# Reading a Nanobody Interface on a GNAT Family N-Acetyltransferase

The target is a bacterial GNAT family N-acetyltransferase, shown here as a sequence that may be one domain of the protein.

Target sequence: MEEDVVRRVFGGQVCLVVRMMPDERRIALEEAVALWRRSVKATHAFLTEEDIDSLVPSVMAGWLGVPELWSVRDAAGTMQAFMGIGGEMLEMLFVDPGWRGRGIGRALVELATGCRGVVRVDVNEQNPQAAGFYERMGFCVTGRSETDGEGRPFPLLHMVWCPGRFGAG

Starting nanobody (VHH), with residues numbered sequentially along the chain: EVQLVESGGGLVQAGGSLRLSCVASGISLSNSLLAWYRQPPGNERDWVATIFEDLTLYADSVKGRFTVSRDNAKNTLYLQMNSLEPEDTATYYCWDRSSNIWGQGTLVTVSS

Backbone model:
Amino acid sequence: MEEDVVRRVFGGQVCLVVRMMPDERRIALEEAVALWRRSVKATHAFLTEEDIDSLVPSVMAGWLGVPELWSVRDAAGTMQAFMGIGGEMLEMLFVDPGWRGRGIGRALVELATGCRGVVRVDVNEQNPQAAGFYERMGFCVTGRSETDGEGRPFPLLHMVWCPGRFGAG
Amino acid sequence: EVQLVESGGGLVQAGGSLRLSCVASGISLSNSLLAWYRQPPGNERDWVATIFEDLTLYADSVKGRFTVSRDNAKNTLYLQMNSLEPEDTATYYCWDRSSNIWGQGTLVTVSS
């Protein structure tokens, strides 16, 4: 049975983990972009405000077009995280800065690797906290690129989920 | 072969209005994610507005004053700019995400 809505507790609050349908993505677009913007501002110090703003069209395209999208809404109905999946790749994972450390990121990655077939993620080398997070989740660095997928000078670490560390093995 | 051509820029007094057009050839805009960017004199290019189907997003600095729209029959993207301020002075560019093609730009000068 495929679950599209799951109730989970994060930081003492009951939240809904929801697989987003296309109509829901369209309705929640502005909220998702605002969440993305706050998250990136808090975690990507190497990006200027202008860099962040210039990425809004790409985020909109990813939000609307990624094959599989999950969101987490708190008890008030406010989106506090989302995750995008493209096949075996974790394409996007953003958590509101005020909600970090409550297990949301872990729960989403466990859903991705355990239930949705994700085995890969790329992380900016200049964001070592993110790399550390994925390592604790059972991903291992397997490669590095000097530039991102669009040729910009933002090096990427390529990471693969190592099933034995996740306990599948 | 794919081209985007902006027009409609010019000199306008503060408080005035302009409508910019971006005509596409070689691609259909009907299923494209499109954006307007602007480059103020001496500065880098800033995002202004994005449209995909009936969905729009705006930079905070233009929200409520600018409206992005398109006419699929004319294969044209528009930017309606109202309540213009001197800070809106810039060269305005349209951009198509799928082709990664930019227009040549159209200059808007807002005088006080």
């Amino acid at each position: 049975m495929e679950e599209d809505v799951v109730r989970r507790v994060f930081g003492g609050q009951v939240c809904l983990v929801v697989r987003m349908m296309p109509d829901e993505r369209r309705i929640a677009l502005e909220e998702a972009v605002a969440l993305w913007r706050r998250s990136v501002k808090a975690t990507h110090a190497f990006l200027t405000e202008e860099d962040i703003d210039s990425l809004v069209p790409s985020v909109m395209a990813g939000w609307l077009g990624v094959p599989e999208l999950w969101s987490v809404r708190d008890a008030a109905g406010t989106m506090q995280a989302f995750m995008g999946i493209g096949g075996e790749m974790l394409e996007m994972l953003f958590v509101d800065p005020g909600w970090r450390g409550r297990g949301i990121g872990r729960a989403l990655v466990e859903l991705a690797t355990g239930c949705r077939g994700v085995v890969r993620v790329d992380v900016n080398e200049q964001n070592p906290q993110a790399a550390g997070f994925y390592e604790r989740m059972g991903f291992c660095v397997t490669g590095r690129s000097e530039t991102d997928g669009e040729g910009r000078p933002f090096p990427l670490l390529h990471m693969v989920w190592c099933p034995g560390r996740f306990g599948a093995g | 072969e794919v081209q985007l051509v902006e027009s409609g820029g010019g000199l306008v007094q503060a408080g005035g209005s302009l409508r910019l057009s971006c005509v596409a050839s070689g691609i259909s805009l009907s299923n494209s994610l499109l954006a307007w960017y602007r480059q103020p004199p001496g500065n880098e290019r800033d995002w202004v507005a994005t449209i995909f189907e009936d969905l729009t997003l705006y930079a905070d600095s233009v929200k409520g004053r600018f409206t992005v729209s398109r006419d699929n029959a004319k294969n044209t993207l528009y930017l309606q700019m109202n309540s213009l301020e001197p800070e809106d002075t810039a060269t305005y560019y349209c951009w198509d995400r799928s082709s990664n093609i930019w227009g040549q730009g159209t200059l808007v000068t807002v005088s006080s």

The structures are model-generated and the effects on binding are predicted by scoring those modelled interfaces, so nothing here is measured.

## 1. L57V

What happens when a leucine in the binder's CDR2 gives up a little length? L57 packs against the target's L29, E30 and M60, all on helices. The replacement, valine, is also greasy but shorter.

Predicted affinity is much lower, so the starting design remains the best design so far. V57 still packs on the target's L29 and M60 but no longer reaches E30. The likely reason is size: the shorter side chain fills less of the space that leucine occupies.

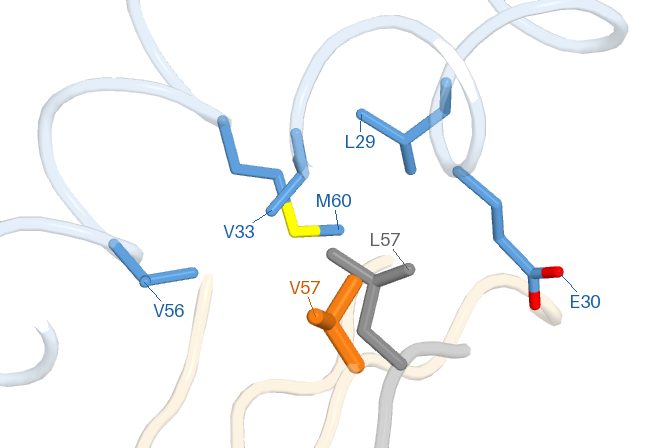
Close-up of L57V, with the old side chain gray, the new one orange and the target's L29, E30, V33, V56 and M60 blue. These views use one predicted model apiece and draw its polar contacts as dashes; some don't hold up in repeat predictions, and the text doesn't count them.

## 2. L33F + L55D

Can the binder take a larger ring in CDR1 and a charge in CDR2 at once? L33, in CDR1, packs on the target's P57, M60 and A61. L55, in CDR2, packs on R26, L29 and L64. The first becomes phenylalanine, the second aspartate.

This variant has much lower predicted affinity, and the best design so far is unchanged. The model does not settle on a reliable placement for it, so there are no new contacts to read. One plausible cause is that aspartate, small and charged, is a poor substitute for leucine beside the greasy L29 and L64, but the paired edits cannot be separated.

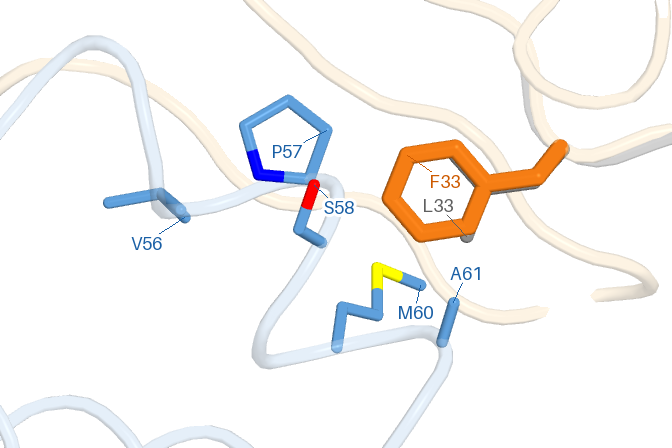
Close-up of L33F, with the variant laid onto the earlier design's pose and the target's V56, P57, S58, M60 and A61 drawn.

## 3. L57Y + R97E

Would an aromatic ring serve better at position 57, alongside a reversed charge in CDR3? L57 touches the target's L29, E30 and M60, while R97 packs on A61. The replacements are tyrosine and glutamate.

Predicted affinity is lower, and the best design so far stays in place. Y57 packs on the target's E30, V33, V56 and M60, having left L29, and E97 still packs on A61. Elsewhere in the binder, A35 gains a contact with P57 while T50 loses its own. The contact count does not look poorer, so the contacts alone do not explain the drop.

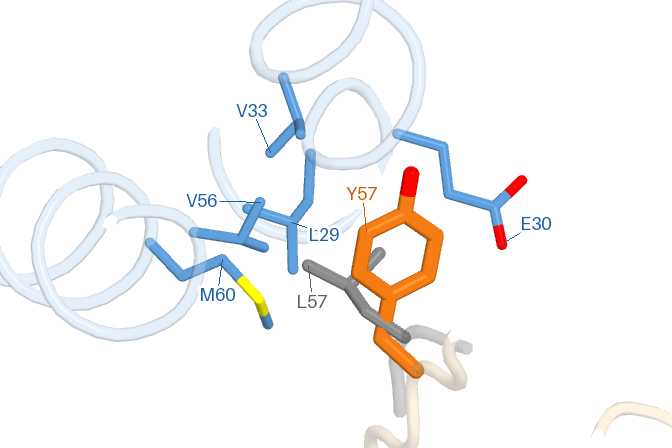
Close-up of L57Y, with the target's L29, E30, V33, V56 and M60 drawn.

## 4. F52Y + L57W

What if CDR2 gains a hydroxyl at one position and a much larger ring at another? F52 packs on the target's L64, and L57 on L29, E30 and M60. Tyrosine replaces the first and tryptophan the second.

The prediction falls a long way, and this variant is set aside. No dependable arrangement of the interface emerges. Tryptophan is far bulkier than leucine and may simply not fit among those helix residues, though the tyrosine could also contribute.

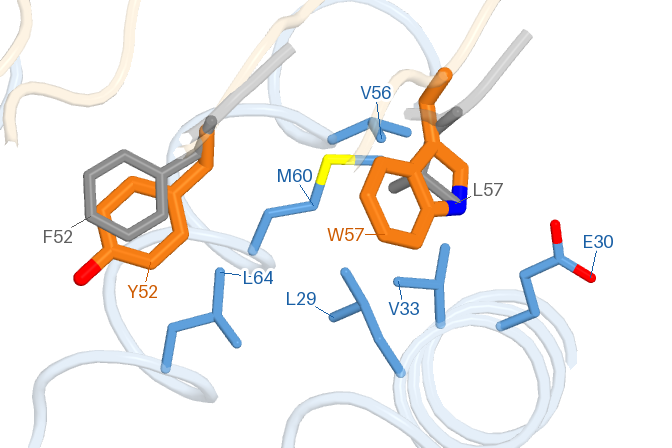
Close-up of F52Y and L57W, with the target's L29, E30, V33, V56, M60 and L64 drawn.

## 5. L55W + L57Y

Can two neighbouring CDR2 leucines both become aromatic? L55 lies against the target's R26, L29 and L64, and L57 against L29, E30 and M60. Both of them share L29. The replacements are tryptophan and tyrosine.

Much lower predicted affinity is the answer, and the best design so far carries on unaltered. The modelled pose is too uncertain to give trustworthy contacts. Two larger side chains around the same target leucine may crowd each other or the helix, but neither replacement is isolated here.

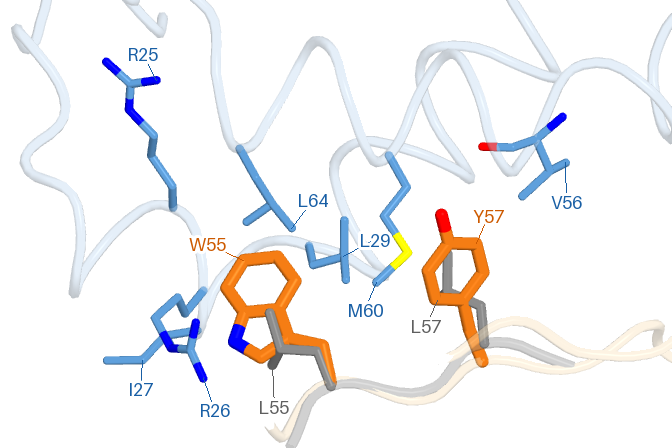
Close-up of L55W and L57Y, with the variant laid onto the earlier design's pose and the target's R25, R26, I27, L29, V56, M60 and L64 drawn.

## 6. F52S + L57I

How much does CDR2 depend on the bulk of F52? That phenylalanine packs on the target's L64, and here it becomes serine. At the same time L57, which packs on L29, E30 and M60, becomes isoleucine, a side chain of the same size but different shape.

Predicted affinity is much lower again, and the variant is not kept. The model offers no firm pose. Serine is small and polar, so it probably gives up the packing against L64, although the change at position 57 may share the blame.

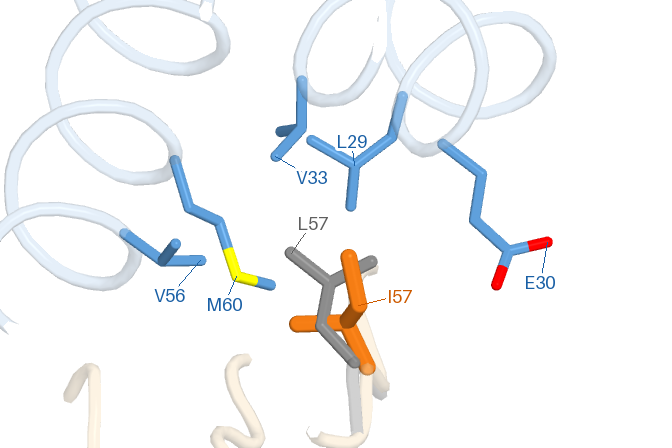
Close-up of L57I, with the variant laid onto the earlier design's pose and the target's L29, E30, V33, V56 and M60 drawn.

## 7. R97T + S98N

Does CDR3 need its arginine? R97 packs on the target's A61, while its neighbour S98 has no steady contact with the target. Threonine replaces the arginine and asparagine replaces the serine.

Here predicted affinity is higher, and both replacements carry forward in a new best design so far. T97 only grazes the target's A61, N98 still makes no steady contact, and the binder's A35 now packs on P57. A smaller, uncharged side chain may be easier to place beside alanine than a long charged one, but the pair was changed together and the credit cannot be divided.

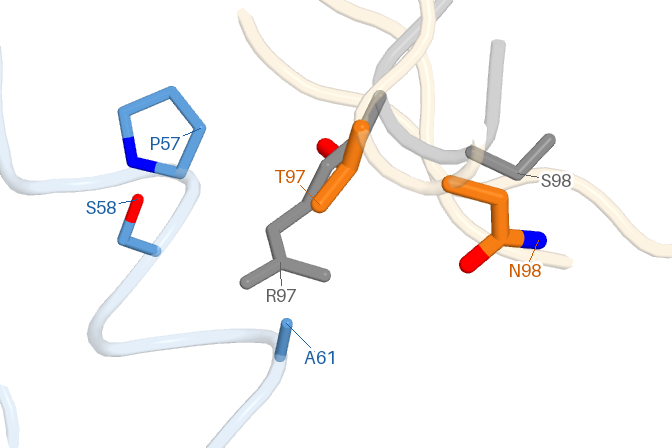
Close-up of R97T and S98N, with the target's P57, S58 and A61 drawn.

## 8. L55I

If a CDR2 leucine keeps its size but changes its shape, does the interface notice? L55 packs on the target's R26, L29 and L64. Isoleucine has the same number of atoms, but it branches closer to the backbone.

It does notice: predicted affinity is much lower, and L55 stays. I55 keeps R26 and L29 but loses L64. In addition, the binder's D46 now sits near the target's E50, placing two negative charges close together. The change in shape probably costs the reach to L64.

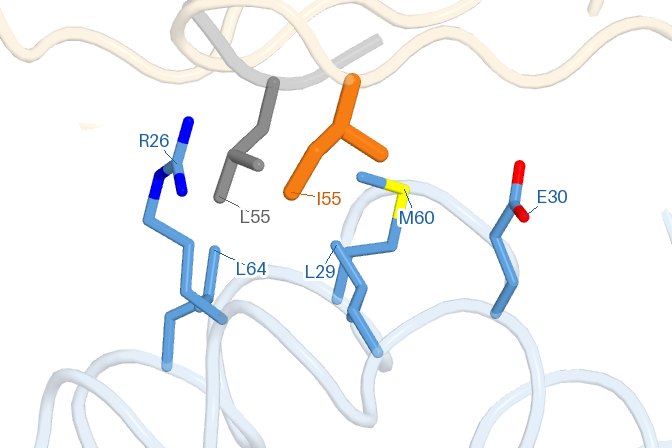
Close-up of L55I, with the target's R26, L29, E30, M60 and L64 drawn.

## 9. L57M

Could a longer, flexible side chain do leucine's work at position 57? L57 packs on the target's L29, E30 and M60. Methionine is greasy too, and unbranched.

Predicted affinity is essentially unchanged, so the best design so far keeps its leucine. M57 packs on L29, V33 and M60, exchanging the contact with E30 for one with V33. Methionine seems to preserve enough length and greasiness to stand in for leucine.

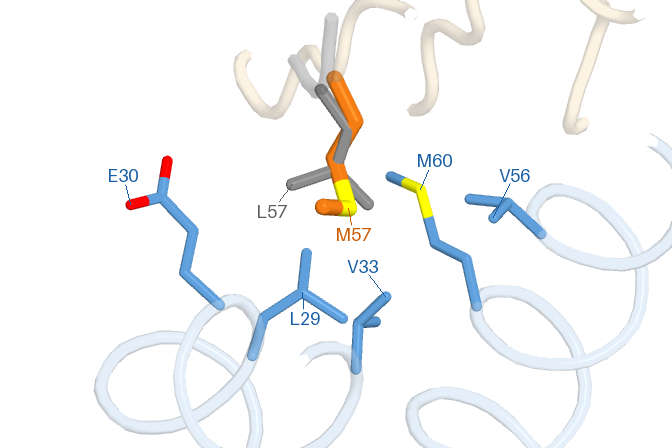
Close-up of L57M, with the target's L29, E30, V33, V56 and M60 drawn.

## 10. L55R + T97Q

What does a positive charge do at position 55? L55 packs on the target's R26, L29 and L64, and it becomes arginine. In CDR3, T97, which only grazes A61, becomes glutamine.

The variant's predicted affinity is much lower, and it goes no further. Its modelled interface is not reliable enough to list contacts. An arginine there would bring a positive charge toward the target's own R26, which is a likely source of trouble, though T97Q may play a part.

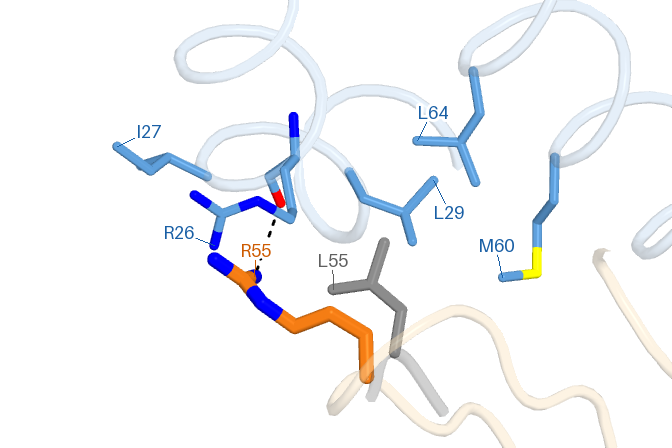
Close-up of L55R, with the target's R26, I27, L29, M60 and L64 drawn.

## 11. T50W + D54Q

Can CDR2 trade a small residue for a very large one while also losing a charge? T50 packs on the target's P57 and M60, and D54 forms a salt bridge with R26. They become tryptophan and glutamine.

Predicted affinity drops far below that of the best design so far, which is retained. The model finds no convincing pose. Glutamine is neutral and cannot form the salt bridge with R26. That loss may matter, as may the bulk of tryptophan, and this pairing cannot tell them apart.

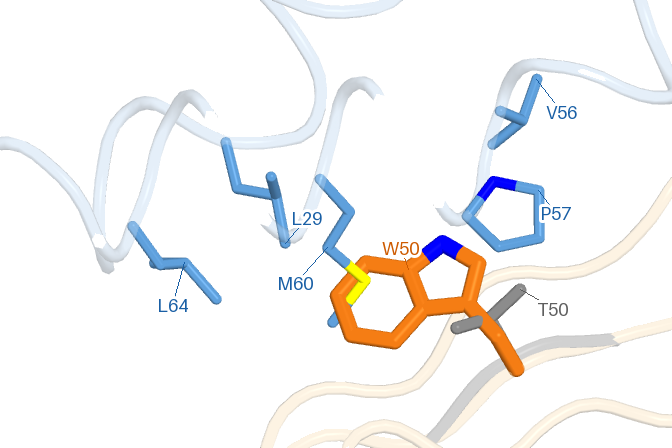
Close-up of T50W, with the variant laid onto the earlier design's pose and the target's L29, V56, P57, M60 and L64 drawn.

## 12. T50S + L55I

Does isoleucine at position 55 fare differently when T50 is trimmed? T50 packs on the target's P57 and M60, and serine is slightly smaller. L55 packs on R26, L29 and L64.

It does not: predicted affinity is much lower, and neither replacement is kept. The pose is again unsettled. Since L55I alone already carries a large predicted penalty, it may account for much of this one, while the effect of T50S remains unknown.

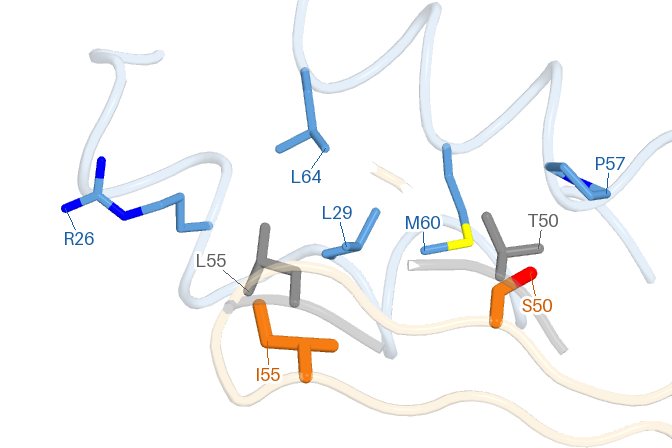
Close-up of T50S and L55I, with the target's R26, L29, P57, M60 and L64 drawn.

## 13. T50H

What about a ring at position 50, with nothing else changed? T50 packs on the target's P57 and M60. Histidine is larger and more polar.

Much lower predicted affinity follows, and T50 remains. The model no longer places the interface with confidence. With only one replacement in play, the effect belongs to histidine, whose extra bulk probably does not fit where the small threonine did.

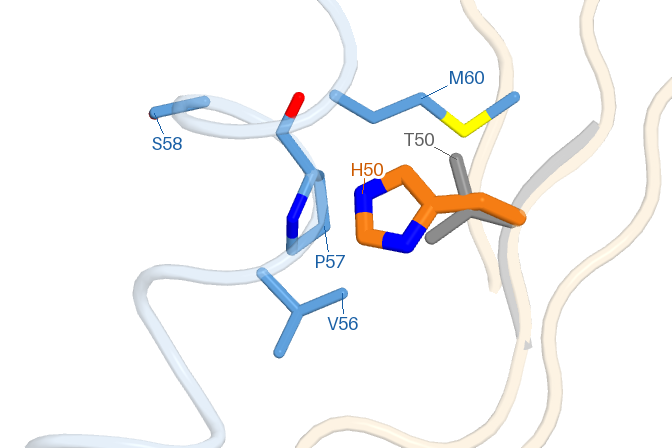
Close-up of T50H, with the variant laid onto the earlier design's pose and the target's V56, P57, S58 and M60 drawn.

## 14. L33V

Is the full size of leucine needed in CDR1? L33 packs on the target's P57, M60 and A61. Valine is greasy but smaller.

This single replacement gives higher predicted affinity, and V33 joins the best design so far. V33 keeps all three of those target contacts, and the binder's T97 now packs on P57 as well. The smaller side chain may leave room for CDR3 to come closer.

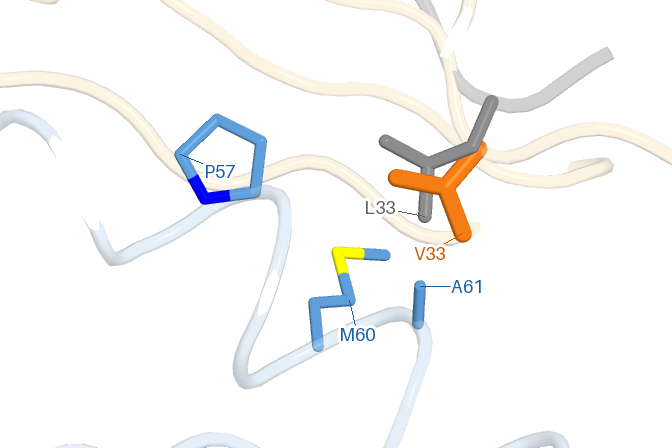
Close-up of L33V, with the target's P57, M60 and A61 drawn.

## 15. I51L + F52L

Can two adjacent CDR2 residues both become leucine? I51 only brushes the target's M60, while F52 packs on L64. Both replacements stay greasy.

Predicted affinity is much lower, and the best design so far is left alone. No trustworthy pose results. Because both replacements keep the greasy character of the originals, the contacts offer no clear explanation.

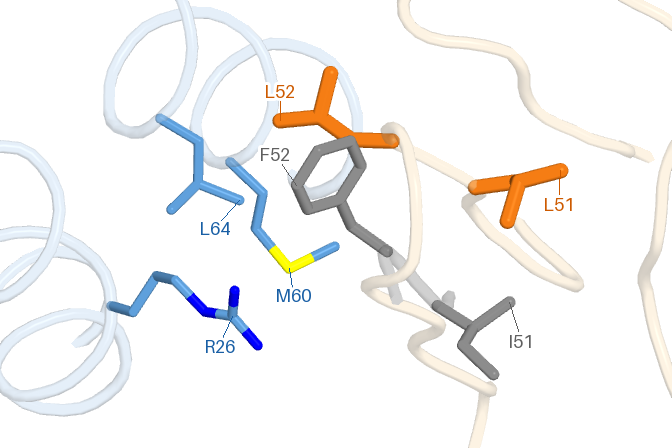
Close-up of I51L and F52L, with the target's R26, M60 and L64 drawn.

## 16. T50A + L57T

What if one CDR2 residue loses its hydroxyl while another gains one? T50 packs on the target's P57 and M60, and L57 on L29, E30 and M60. They become alanine and threonine.

The result is lower predicted affinity, so neither is carried forward. A50 keeps both of its contacts, but T57 only skims V56 and M60. Elsewhere, the binder's D54 loses its salt bridge with R26, and L55 loses L64. Threonine is shorter and more polar than leucine, which probably weakens the packing at position 57.

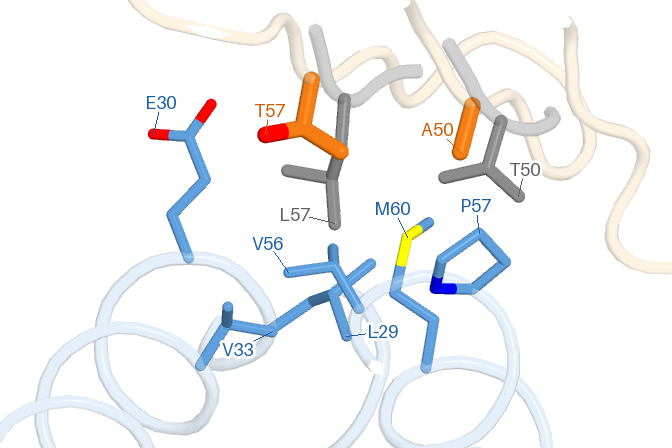
Close-up of T50A and L57T, with the target's L29, E30, V33, V56, P57 and M60 drawn.

## 17. T50A + F52K

Does alanine at position 50 behave differently beside a lysine? T50 packs on the target's P57 and M60, and F52 packs on L64. Alanine replaces the first, and a long, positively charged lysine the second.

Predicted affinity is higher, and both replacements enter the best design so far. A50 packs on P57 but no longer on M60, while K52 still packs on L64. Lysine's long carbon chain can plausibly cover a leucine while its charge stays in water. How much each replacement contributes is unresolved.

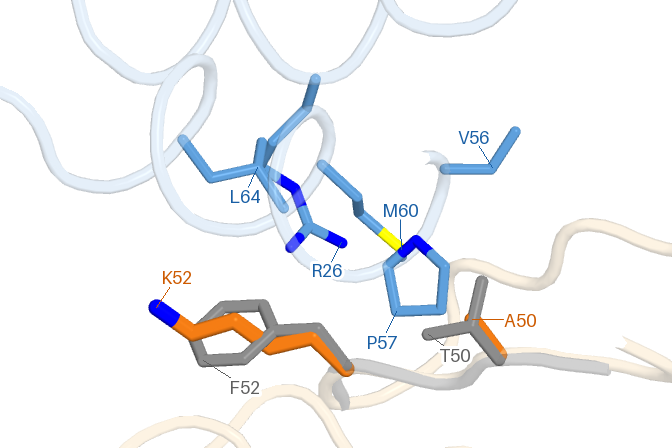
Close-up of T50A and F52K, with the target's R26, V56, P57, M60 and L64 drawn.

## 18. V33L

With CDR2 altered, would leucine now be better in CDR1 after all? V33 packs on the target's P57, M60 and A61, and this replacement restores the starting residue.

Predicted affinity is lower, so valine stays. L33 touches the same three target residues, but the binder's T97 loses its contact with P57. This mirrors the earlier L33V result and fits the idea that a smaller residue here makes room for CDR3.

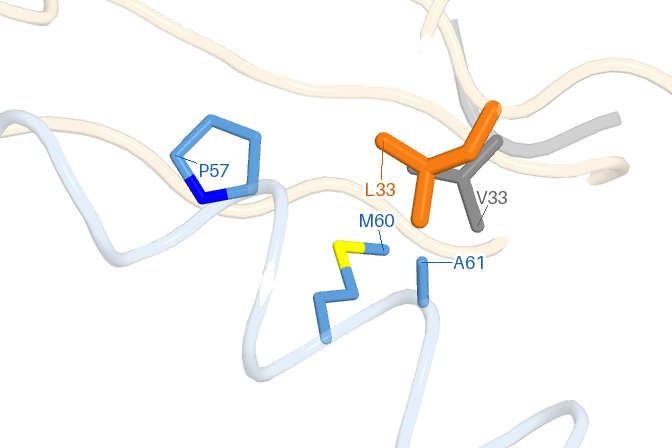
Close-up of V33L, with the target's P57, M60 and A61 drawn.

The best design overall therefore combines L33V, T50A, F52K, R97T and S98N, and its predicted affinity is much higher than that of the starting design.

Final design: EVQLVESGGGLVQAGGSLRLSCVASGISLSNSVLAWYRQPPGNERDWVAAIKEDLTLYADSVKGRFTVSRDNAKNTLYLQMNSLEPEDTATYYCWDTNSNIWGQGTLVTVSS

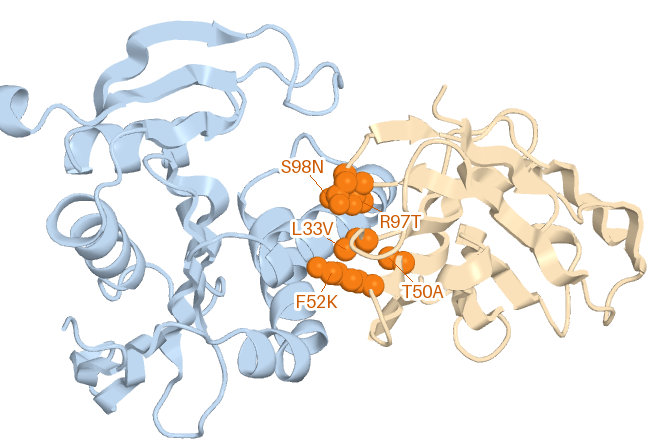
The whole final complex, with the target pale blue, the binder pale orange and the side chains that differ from the start shown as orange spheres.

## What this target wants from a binder

The predictions favor a greasy CDR2 surface against the target's helices. Position 55 wants leucine: isoleucine alone is much worse, and every other replacement tried there also fares badly, though always in company. Position 57 wants a greasy side chain with some length. Leucine and methionine are about equal and valine is much worse, while the larger, more polar or differently branched choices all come in losing pairs.

Around the target's P57, compact residues look best. Valine beats leucine at position 33 in both directions. At position 50, histidine is clearly too much, whereas alanine appears in one winning pair and one losing pair, so it is tolerated rather than proven helpful. Position 52 accepts lysine over the target's L64, at least beside A50. At position 97, small, uncharged threonine is favored over arginine, with the caveat that S98N came along with it.

The binder's E53 and D54 both form salt bridges with the target's R26 in the final model. Keeping these negative charges is sensible, although neither was tested alone. Y37, W47 and W95 also touch the P57 region and were never changed, so their importance is presumed, not shown.

What to avoid, on these predictions, is bulk at position 50, a changed branching pattern at position 55, and a shortened side chain at position 57. A positive charge near R26 is also a doubtful choice at position 55.